# A minibinder for a gammaproteobacterial substrate binding domain

This site asks a binder to satisfy three kinds of chemistry at once: the backbone hydrogen bonds of an exposed strand, a hydrophobic face beside it, and a rim of mixed charges and aromatic rings. The target is a substrate binding domain-containing protein from Gammaproteobacteria. All structures and binding changes here are computed predictions, not measurements.

Target sequence: MVSFHIATMKRITCASPDYILEHGNPITPEQLSTHNCLLYRLAGRFFDQWEYSNHAETYKIKVESNRVSNDTDIVKRWAVTGKGIAYRSLIDIHSELNNGQLVQLLPNYQSPAVELHLICPSRKQVSPAVIAFRELLKNKLSEILSEAN

Starting binder, 86 residues: EFEFEIESEESYNDPLDEAAQEFLDLIPEVAEEYAELDDGVDVEEFPIRFQFKDSDDGDTLIMEVNIRIYRSKDGTILHIVARILQ

Here is the predicted structure of the unmutated complex.
Amino acid sequence: MVSFHIATMKRITCASPDYILEHGNPITPEQLSTHNCLLYRLAGRFFDQWEYSNHAETYKIKVESNRVSNDTDIVKRWAVTGKGIAYRSLIDIHSELNNGQLVQLLPNYQSPAVELHLICPSRKQVSPAVIAFRELLKNKLSEILSEAN
Amino acid sequence: EFEFEIESEESYNDPLDEAAQEFLDLIPEVAEEYAELDDGVDVEEFPIRFQFKDSDDGDTLIMEVNIRIYRSKDGTILHIVARILQ
Repeated sequence: MVSFHIATMKRITCASPDYILEHGNPITPEQLSTHNCLLYRLAGRFFDQWEYSNHAETYKIKVESNRVSNDTDIVKRWAVTGKGIAYRSLIDIHSELNNGQLVQLLPNYQSPAVELHLICPSRKQVSPAVIAFRELLKNKLSEILSEAN
Repeated sequence: EFEFEIESEESYNDPLDEAAQEFLDLIPEVAEEYAELDDGVDVEEFPIRFQFKDSDDGDTLIMEVNIRIYRSKDGTILHIVARILQ
């Protein structure tokens, strides 16, 4: 088995500037309980426990919502139009962060990381095509992740 | 005003499932964008596995994907198609 690291994936807490002006900027994860949080739903699962950490502590916040969808584009559209706070990966929202439609909140807190690896059963199966695909994927994700900075 | 599509009976936080779904959305976009190919195109196909690992508790999710690469005669990659096997 051969393993190649591709990316570290994290979720970003974000909202539109208009939402922030109208409803305030949460400074701590606990303050999310006073905001409308936009939820993503997958296969009957309801992602309403948002996790955060800083140097010393971890926080699990059960957020409240009046908007839930199984469509990530709909959740993003709600966030962009000022309907609430979203908790989305950079892959989903990098364009909106770059153009200012969304702004990162709680920047001093980290979300749980998900490490993405590509796995080949053996070194003999690491062909030039597998290597080329790995590099294309890694470059694409690196561009997305660096643009959000 | 508020809007609900479907309510879950369980409260759940699973970054692995969400990360996998976002990655799937990226892969299917590539997979559904076939270009018609010239006769002189080489095709190479292989399975790979993606592992999503939660860095906090070590939980993992494995996604098996079949990759097909289309190349021109000079070796230039023209198109990549990915299909989920699970």

Binder strand 2 pairs with the target strand from E115 to I119. Binder helix 2 lies alongside, while helix 1 and the loop after it reach toward target R45. Each mutant is made from the parent, meaning the best design so far.

## The paired strand and helix 1

The first mutant combines L26V and F52L. In the parent, L26 of helix 2 rests on target L141, and F52 of strand 2 covers target M9, V114 and L116. The replacements probably leave the modelled binder holding the target about as tightly, so the parent stays. V26 adds target I91, while L52 loses target M9. Leucine seems tolerable at 52 here, although the two effects could cancel.

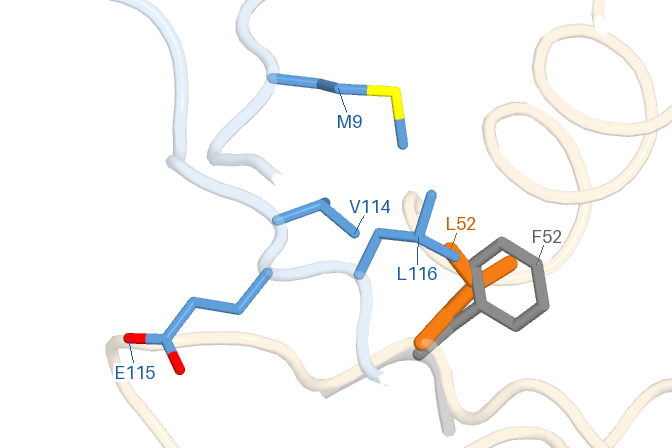
F52L beside target M9, V114 and L116, with the old side chain gray, the new one orange and target residues blue. In every panel, a dashed line is a polar contact in that particular model; only those that persist from model to model count as bonds in the text.

L37E, I48L and K53R come next. Binder L37 has no lasting target contact, I48 lies against target L118 and F133, and K53 pairs its backbone with target E115. Next to the parent, this mutant is predicted to bind better, and all three replacements carry forward. L48 also reaches target V130, R53 keeps the backbone bond, and E37 stays clear. Leucine's different branching may fill the hydrophobic patch better, though its effect is not isolated.

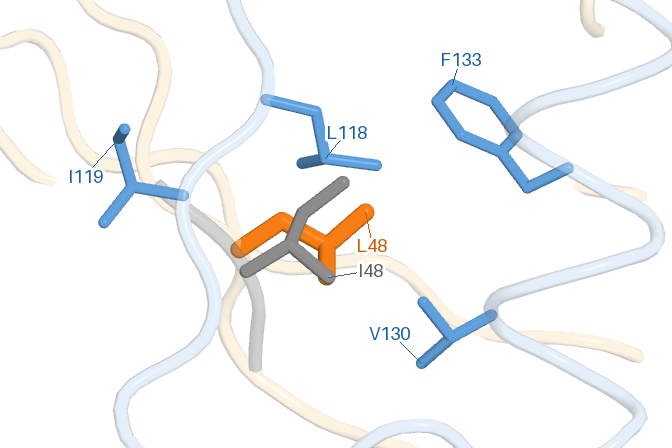
I48L among target L118, V130 and F133.

S11I, L16A and S55R alter the periphery. Binder S11 hydrogen-bonds to target D48 and Q49, L16 touches target V114, and S55 bonds to target A113 and E115. Relative to the parent, the mutant is expected to bind worse and is dropped. R55 forms a salt bridge with target E115, but I11 and A16 only graze the target, and binder Y12 loses its backbone bond to target F46. Those losses plausibly outweigh an exposed ion pair.

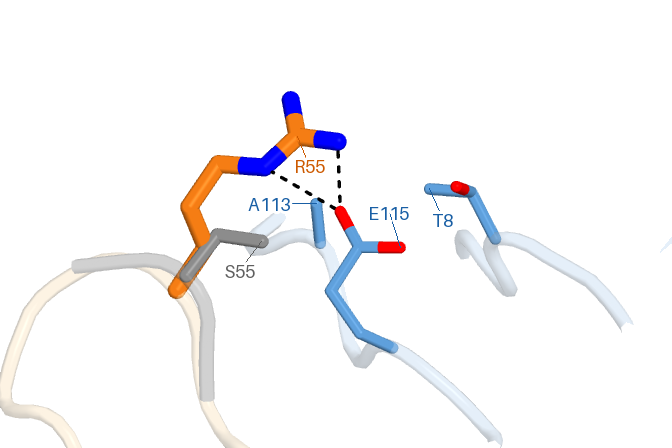
S55R near target T8, A113 and E115.

E10R and Y12R in helix 1 accompany F52L. Binder E10 has no stable partner, Y12 engages target R45, F46 and F47, and F52 covers target M9, V114 and L116. The resulting mutant is the weaker binder in the prediction and is set aside. R12 leaves the interface, L52 again loses target M9, and binder D17 loses its salt bridge to target R45. Since F52L was tolerated earlier, suspicion falls on the lost tyrosine or the added positive charge.

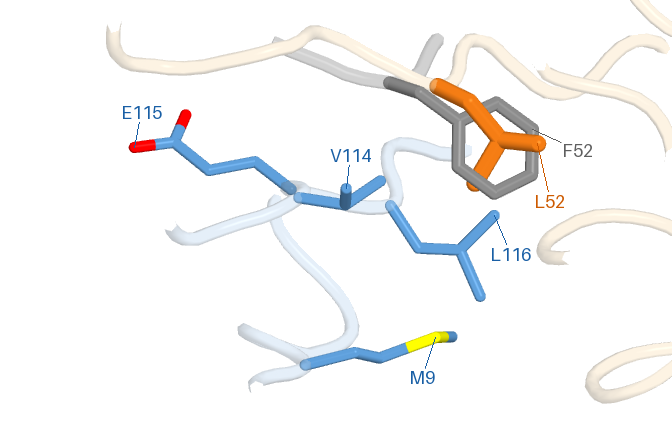
F52L with target M9 and strand residues V114, E115 and L116.

E9Y, E33W and L48F each introduce a ring. Binder E9 touches target G44, E33 forms a salt bridge with target K140, and L48 meets target L118, V130 and F133. Here the replacements lower predicted binding, and the parent stands. Y9 contacts target F46, W33 leans on target K140, and F48 keeps the leucine's partners. Losing the ion pair may matter, but the contacts give no clear explanation.

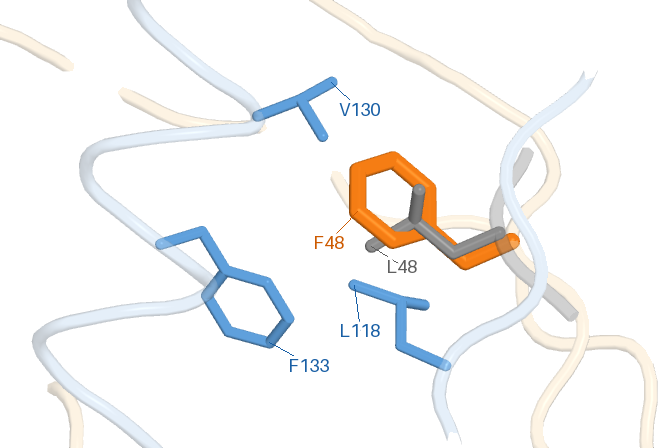
L48F against target L118, V130 and F133.

## The charged rim

P15E, D54N and D59E affect residues with little contact: P15 brushes target R11 and V114, D54 brushes target A113, and D59 has no regular partner. The replacements probably leave the modelled binder gripping more tightly, and this mutant becomes the parent. E15 touches target P112 and forms a salt bridge with target R11, while N54 and E59 gain nothing. That bridge is a plausible contributor, despite the nearby acid of target E51 and some lost helix 1 hydrogen bonds.

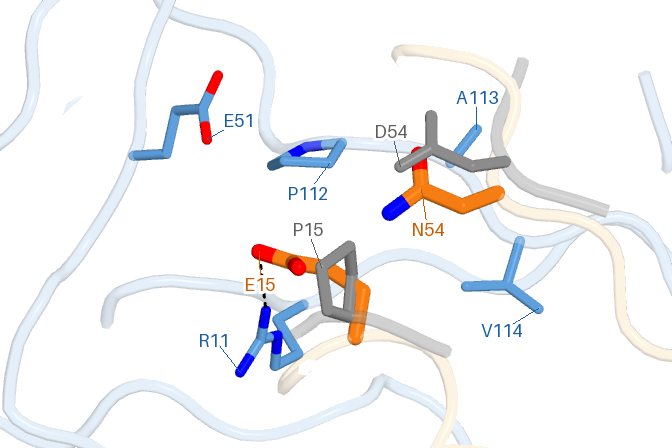
P15E and D54N near target R11, E51, P112 and A113.

E22K reverses a charge, alongside E29N and E44D. Binder E22 touches target M9 and hydrogen-bonds to target S89, E29 is unengaged, and E44 skims target S127 and A129. Next to the parent, the mutant is computed to bind worse and is not kept. K22 pairs with target D73 and D92, and D44 rests on target A129. However, binder D17, E18 and A19 lose target R45, F47 and V114 respectively, suggesting that the new salt bridges come with a poorer seating of helix 2.

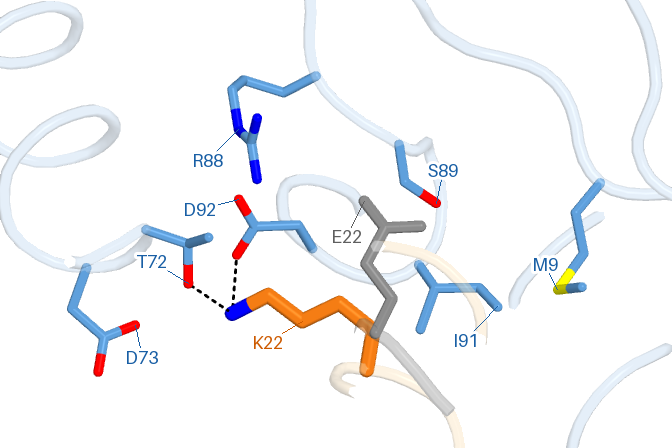
E22K among target T72, D73, S89 and D92.

## The hydrophobic face

Y34H, I67H and R71Y are tested together. Binder Y34 has no consistent contact in this parent, I67 on strand 3 meets target F133, and R71 skims target P128 and A129. Relative to the parent, the mutant is expected to bind far worse and is discarded. H67 still meets target F133, and the other two remain marginal. The contacts hardly explain so large a drop, though burying a polar histidine at 67 could be costly.

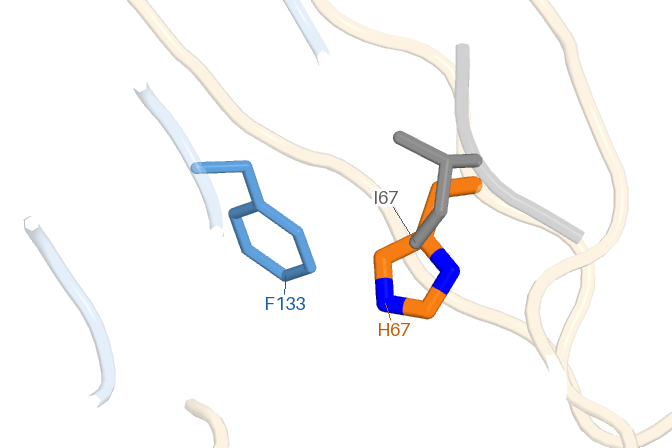
I67H beside target F133.

Q21E, F23A and F52Y replace residues that all touch hydrophobic groups: Q21 on target L42, F23 on target L116 and L137, and F52 on target V114 and L116. This mutant is by far the weaker binder in the prediction, so the parent is retained. No reliable bound arrangement emerges. Alanine may leave a cavity, and tyrosine may bury an unpaired hydroxyl, but the effects cannot be separated.

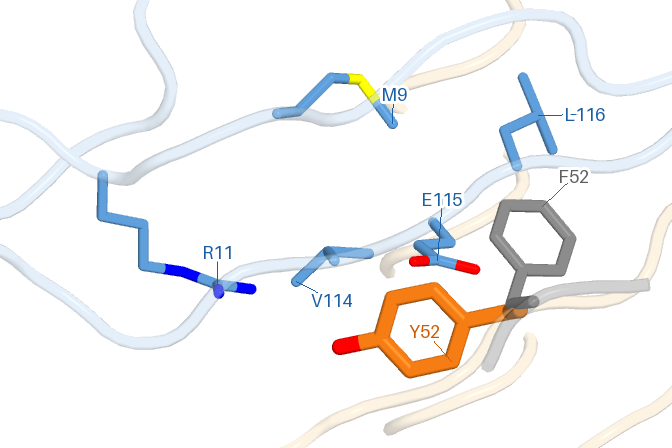
F52Y near target M9, R11, V114 and L116.

F52Y returns with L26M and I69V. Binder F52 lies on target V114 and L116, L26 on target K140 and L141, and I69 on target A129. Here the replacements sharply lower predicted binding, and none is kept. Again the binder cannot be placed with confidence. F52Y is common to both mutants, which suggests that this spot accommodates a hydroxyl poorly.

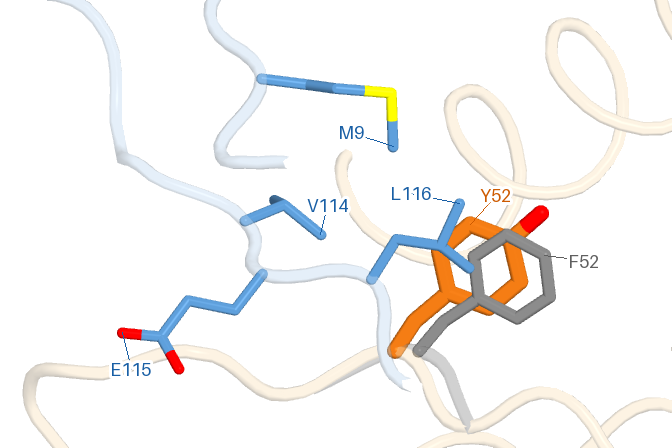
F52Y with target M9, V114, E115 and L116.

R49M and F52V both sit on strand 2, where R49 pairs its backbone with target I119 and F52 covers target V114 and L116. They probably leave the modelled binder attached far less tightly, and the parent stays. M49 keeps the backbone bond and adds packing against target I119, whereas V52 scarcely reaches the target strand. Valine is likely too short to fill the space.

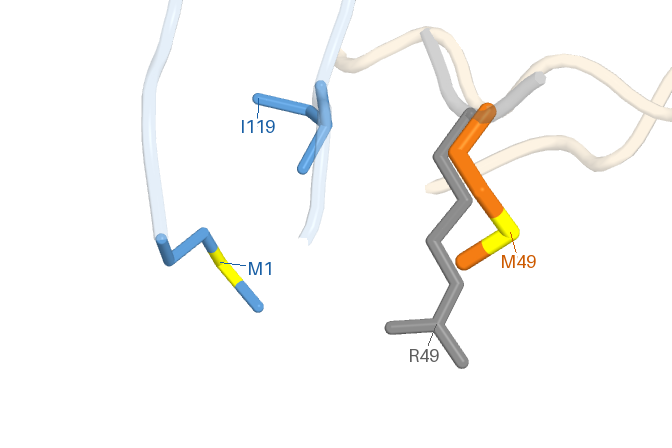
R49M near target M1 and I119.

## Helix 2 and its neighbours

Q21L is paired with E36R. Binder Q21 rests against target L42, and E36 makes no persistent contact. Next to the parent, the mutant is predicted to bind better, and both replacements carry forward. L21 contacts target Y40 as well as L42, while R36 stays free. Further along, binder L26 gains target I144 and V30 gains target F133. A nonpolar side chain at 21 plausibly suits its neighbours and helps the helix settle.

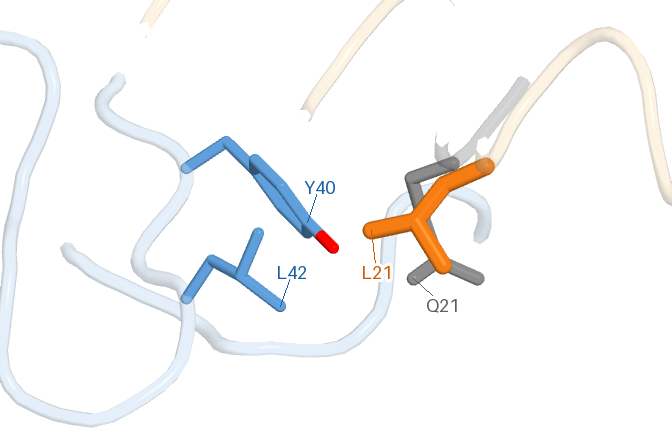
Q21L against target Y40 and L42.

Y34F and N54S follow. Binder Y34 now lies across target A129, A132, F133 and L136, while N54 brushes target A113. Relative to the parent, the mutant is expected to bind about the same and is not adopted. Both new residues keep those contacts, so the ring at 34 appears to matter more than its hydroxyl.

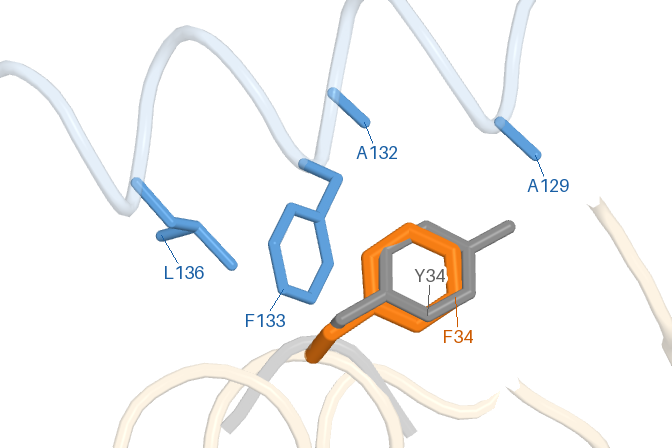
Y34F over target A129, A132, F133 and L136.

F23W, A31Y and I67Y enlarge three side chains. Binder F23 contacts target L116 and L137, and both A31 and I67 contact target F133. This mutant is computed to be much the weaker binder and is dropped. W23 spreads onto target A7, M9, I91 and L141 but leaves L137. Y31 only grazes target F133, and Y67 loses it. The combined bulk may push the two surfaces out of register.

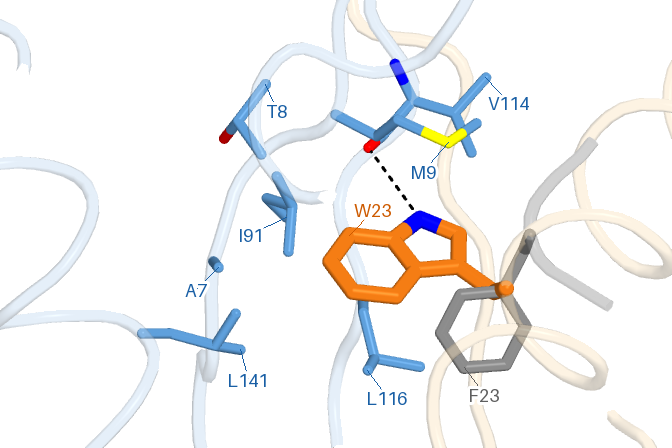
F23W near target A7, M9, I91, L116 and L141, with the old binder laid onto the new pose.

## The helix junction and the strand edge

D14V and R53L each remove a charge. Binder D14 forms a salt bridge with target R45 and touches target F47, while R53 pairs its backbone with target E115. Here the replacements keep predicted binding roughly steady, and the parent is unchanged. V14 retains target F47 and L53 retains the backbone bond. The bridges from binder positions 14 and 17 to target R45 disappear, so they seem to contribute little overall.

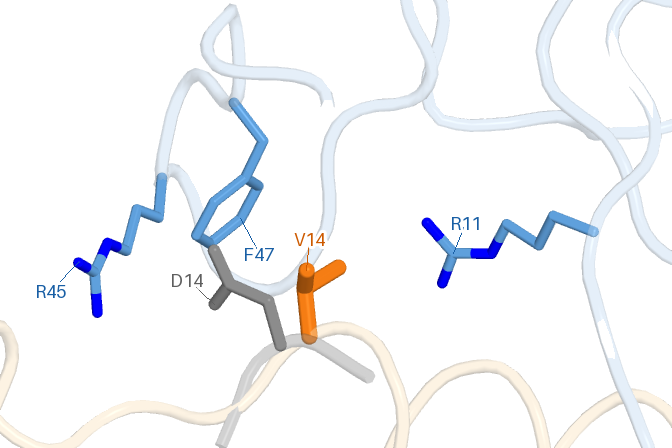
D14V near target R11, R45 and F47.

In the mutant with D14P, L26I and E29V, the affected contacts are D14 with target R45 and F47, L26 with target I91, L141 and I144, and the E29 salt bridge to target K140. The modelled binder probably holds on about as tightly, and the parent stays. P14 keeps target F47, I26 keeps target I91 and L141, and V29 just brushes target K140. These ion pairs appear dispensable, perhaps because water competes for them.

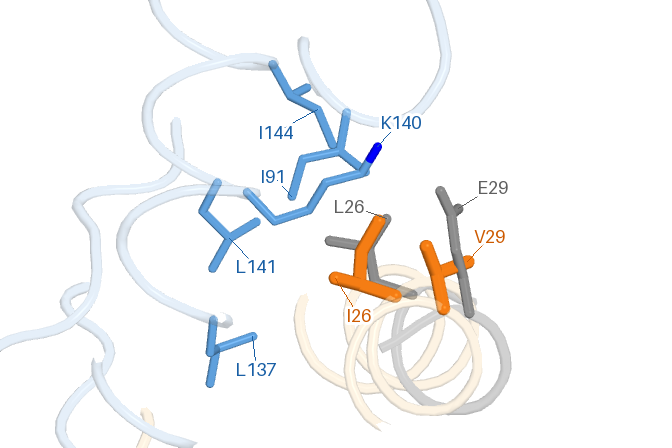
L26I and E29V beside target I91, K140, L141 and I144.

E18P and A19N change the start of helix 2, together with D39A. Binder E18 forms salt bridges with target R11 and R88, A19 touches target M9 and V114, and D39 has no steady partner. Next to the parent, the mutant is predicted to bind better and takes its place. P18 nestles against target Y40 and F47, N19 keeps target M9 and hydrogen-bonds to target R11, and A39 stays clear. Binder N13, D14 and L16 gain backbone hydrogen bonds to target R45, while D14 and E15 lose their salt bridges. Proline suits a helix's first turn and may help organize the preceding loop, though no mutant tests it alone.

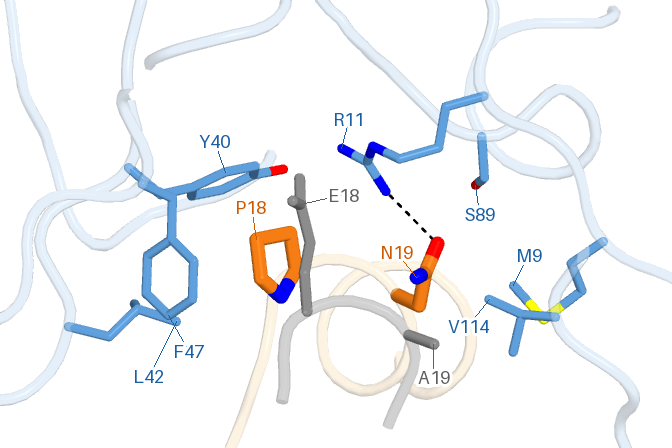
E18P and A19N among target M9, R11, Y40 and F47.

L16A, Q51S and F52L shorten three side chains. Binder L16 bonds through its backbone to target R45, Q51 pairs with target H117 and touches I119, and F52 covers target M9, V114 and L116. Relative to the parent, the mutant is expected to bind far worse and is discarded. There is no trustworthy complex to inspect. Given the earlier tolerance of F52L, the cause may be the other replacements or the cumulative loss of packing.

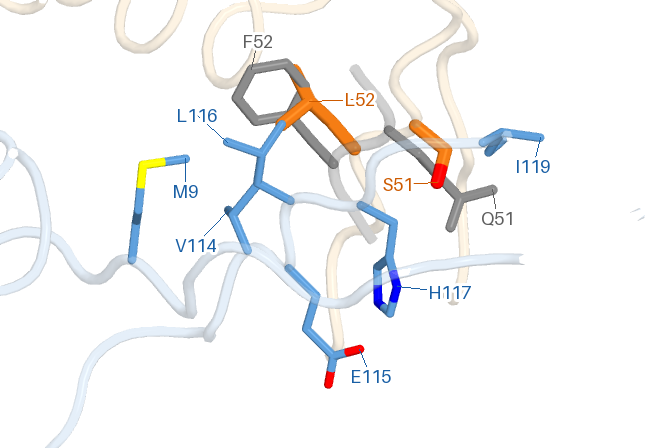
F52L and Q51S near target M9, V114, L116, H117 and I119.

## The whole interface

The best design carries P15E, E18P, A19N, Q21L, E36R, L37E, D39A, I48L, K53R, D54N and D59E, and is predicted to bind far better than the start.

Its sequence: EFEFEIESEESYNDELDPNALEFLDLIPEVAEEYAREDAGVDVEEFPLRFQFRNSDDGETLIMEVNIRIYRSKDGTILHIVARILQ

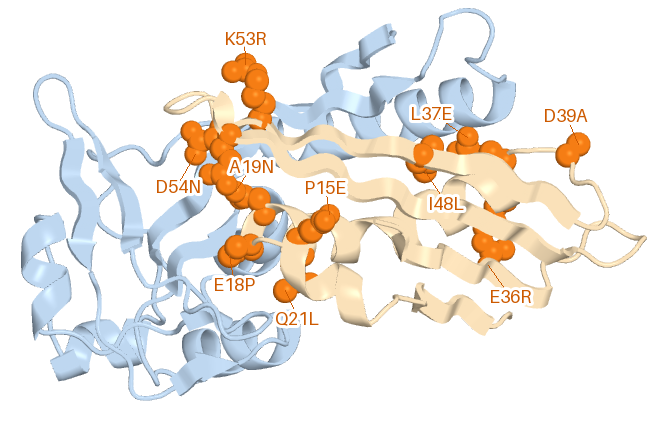
The final complex, with the target pale blue, the binder pale orange and side chains that differ from the start as orange spheres.

The predictions favor a binder strand whose backbone, at 49, 51, 53 and the adjoining 55, pairs with target I119, H117, E115 and A113. Beside it, binder L48, F50 and F52 cover the hydrophobic face, helped by F23, an aliphatic residue at 26, V30, a small A31 and a ring at 34. At the rim, the favored combination puts nonpolar P18 and L21 against target Y40, polar N19 at target R11, acidic E22 between target R11 and R88, and backbone oxygens around target R45.

Peripheral salt bridges look negotiable, whereas the fit of the core does not. Although the replacements were always tested in groups, the predictions argue against tyrosine or valine at 52, alanine or tryptophan at 23, bulky or polar rings at 31 and 67, lysine at 22, and several truncations at once.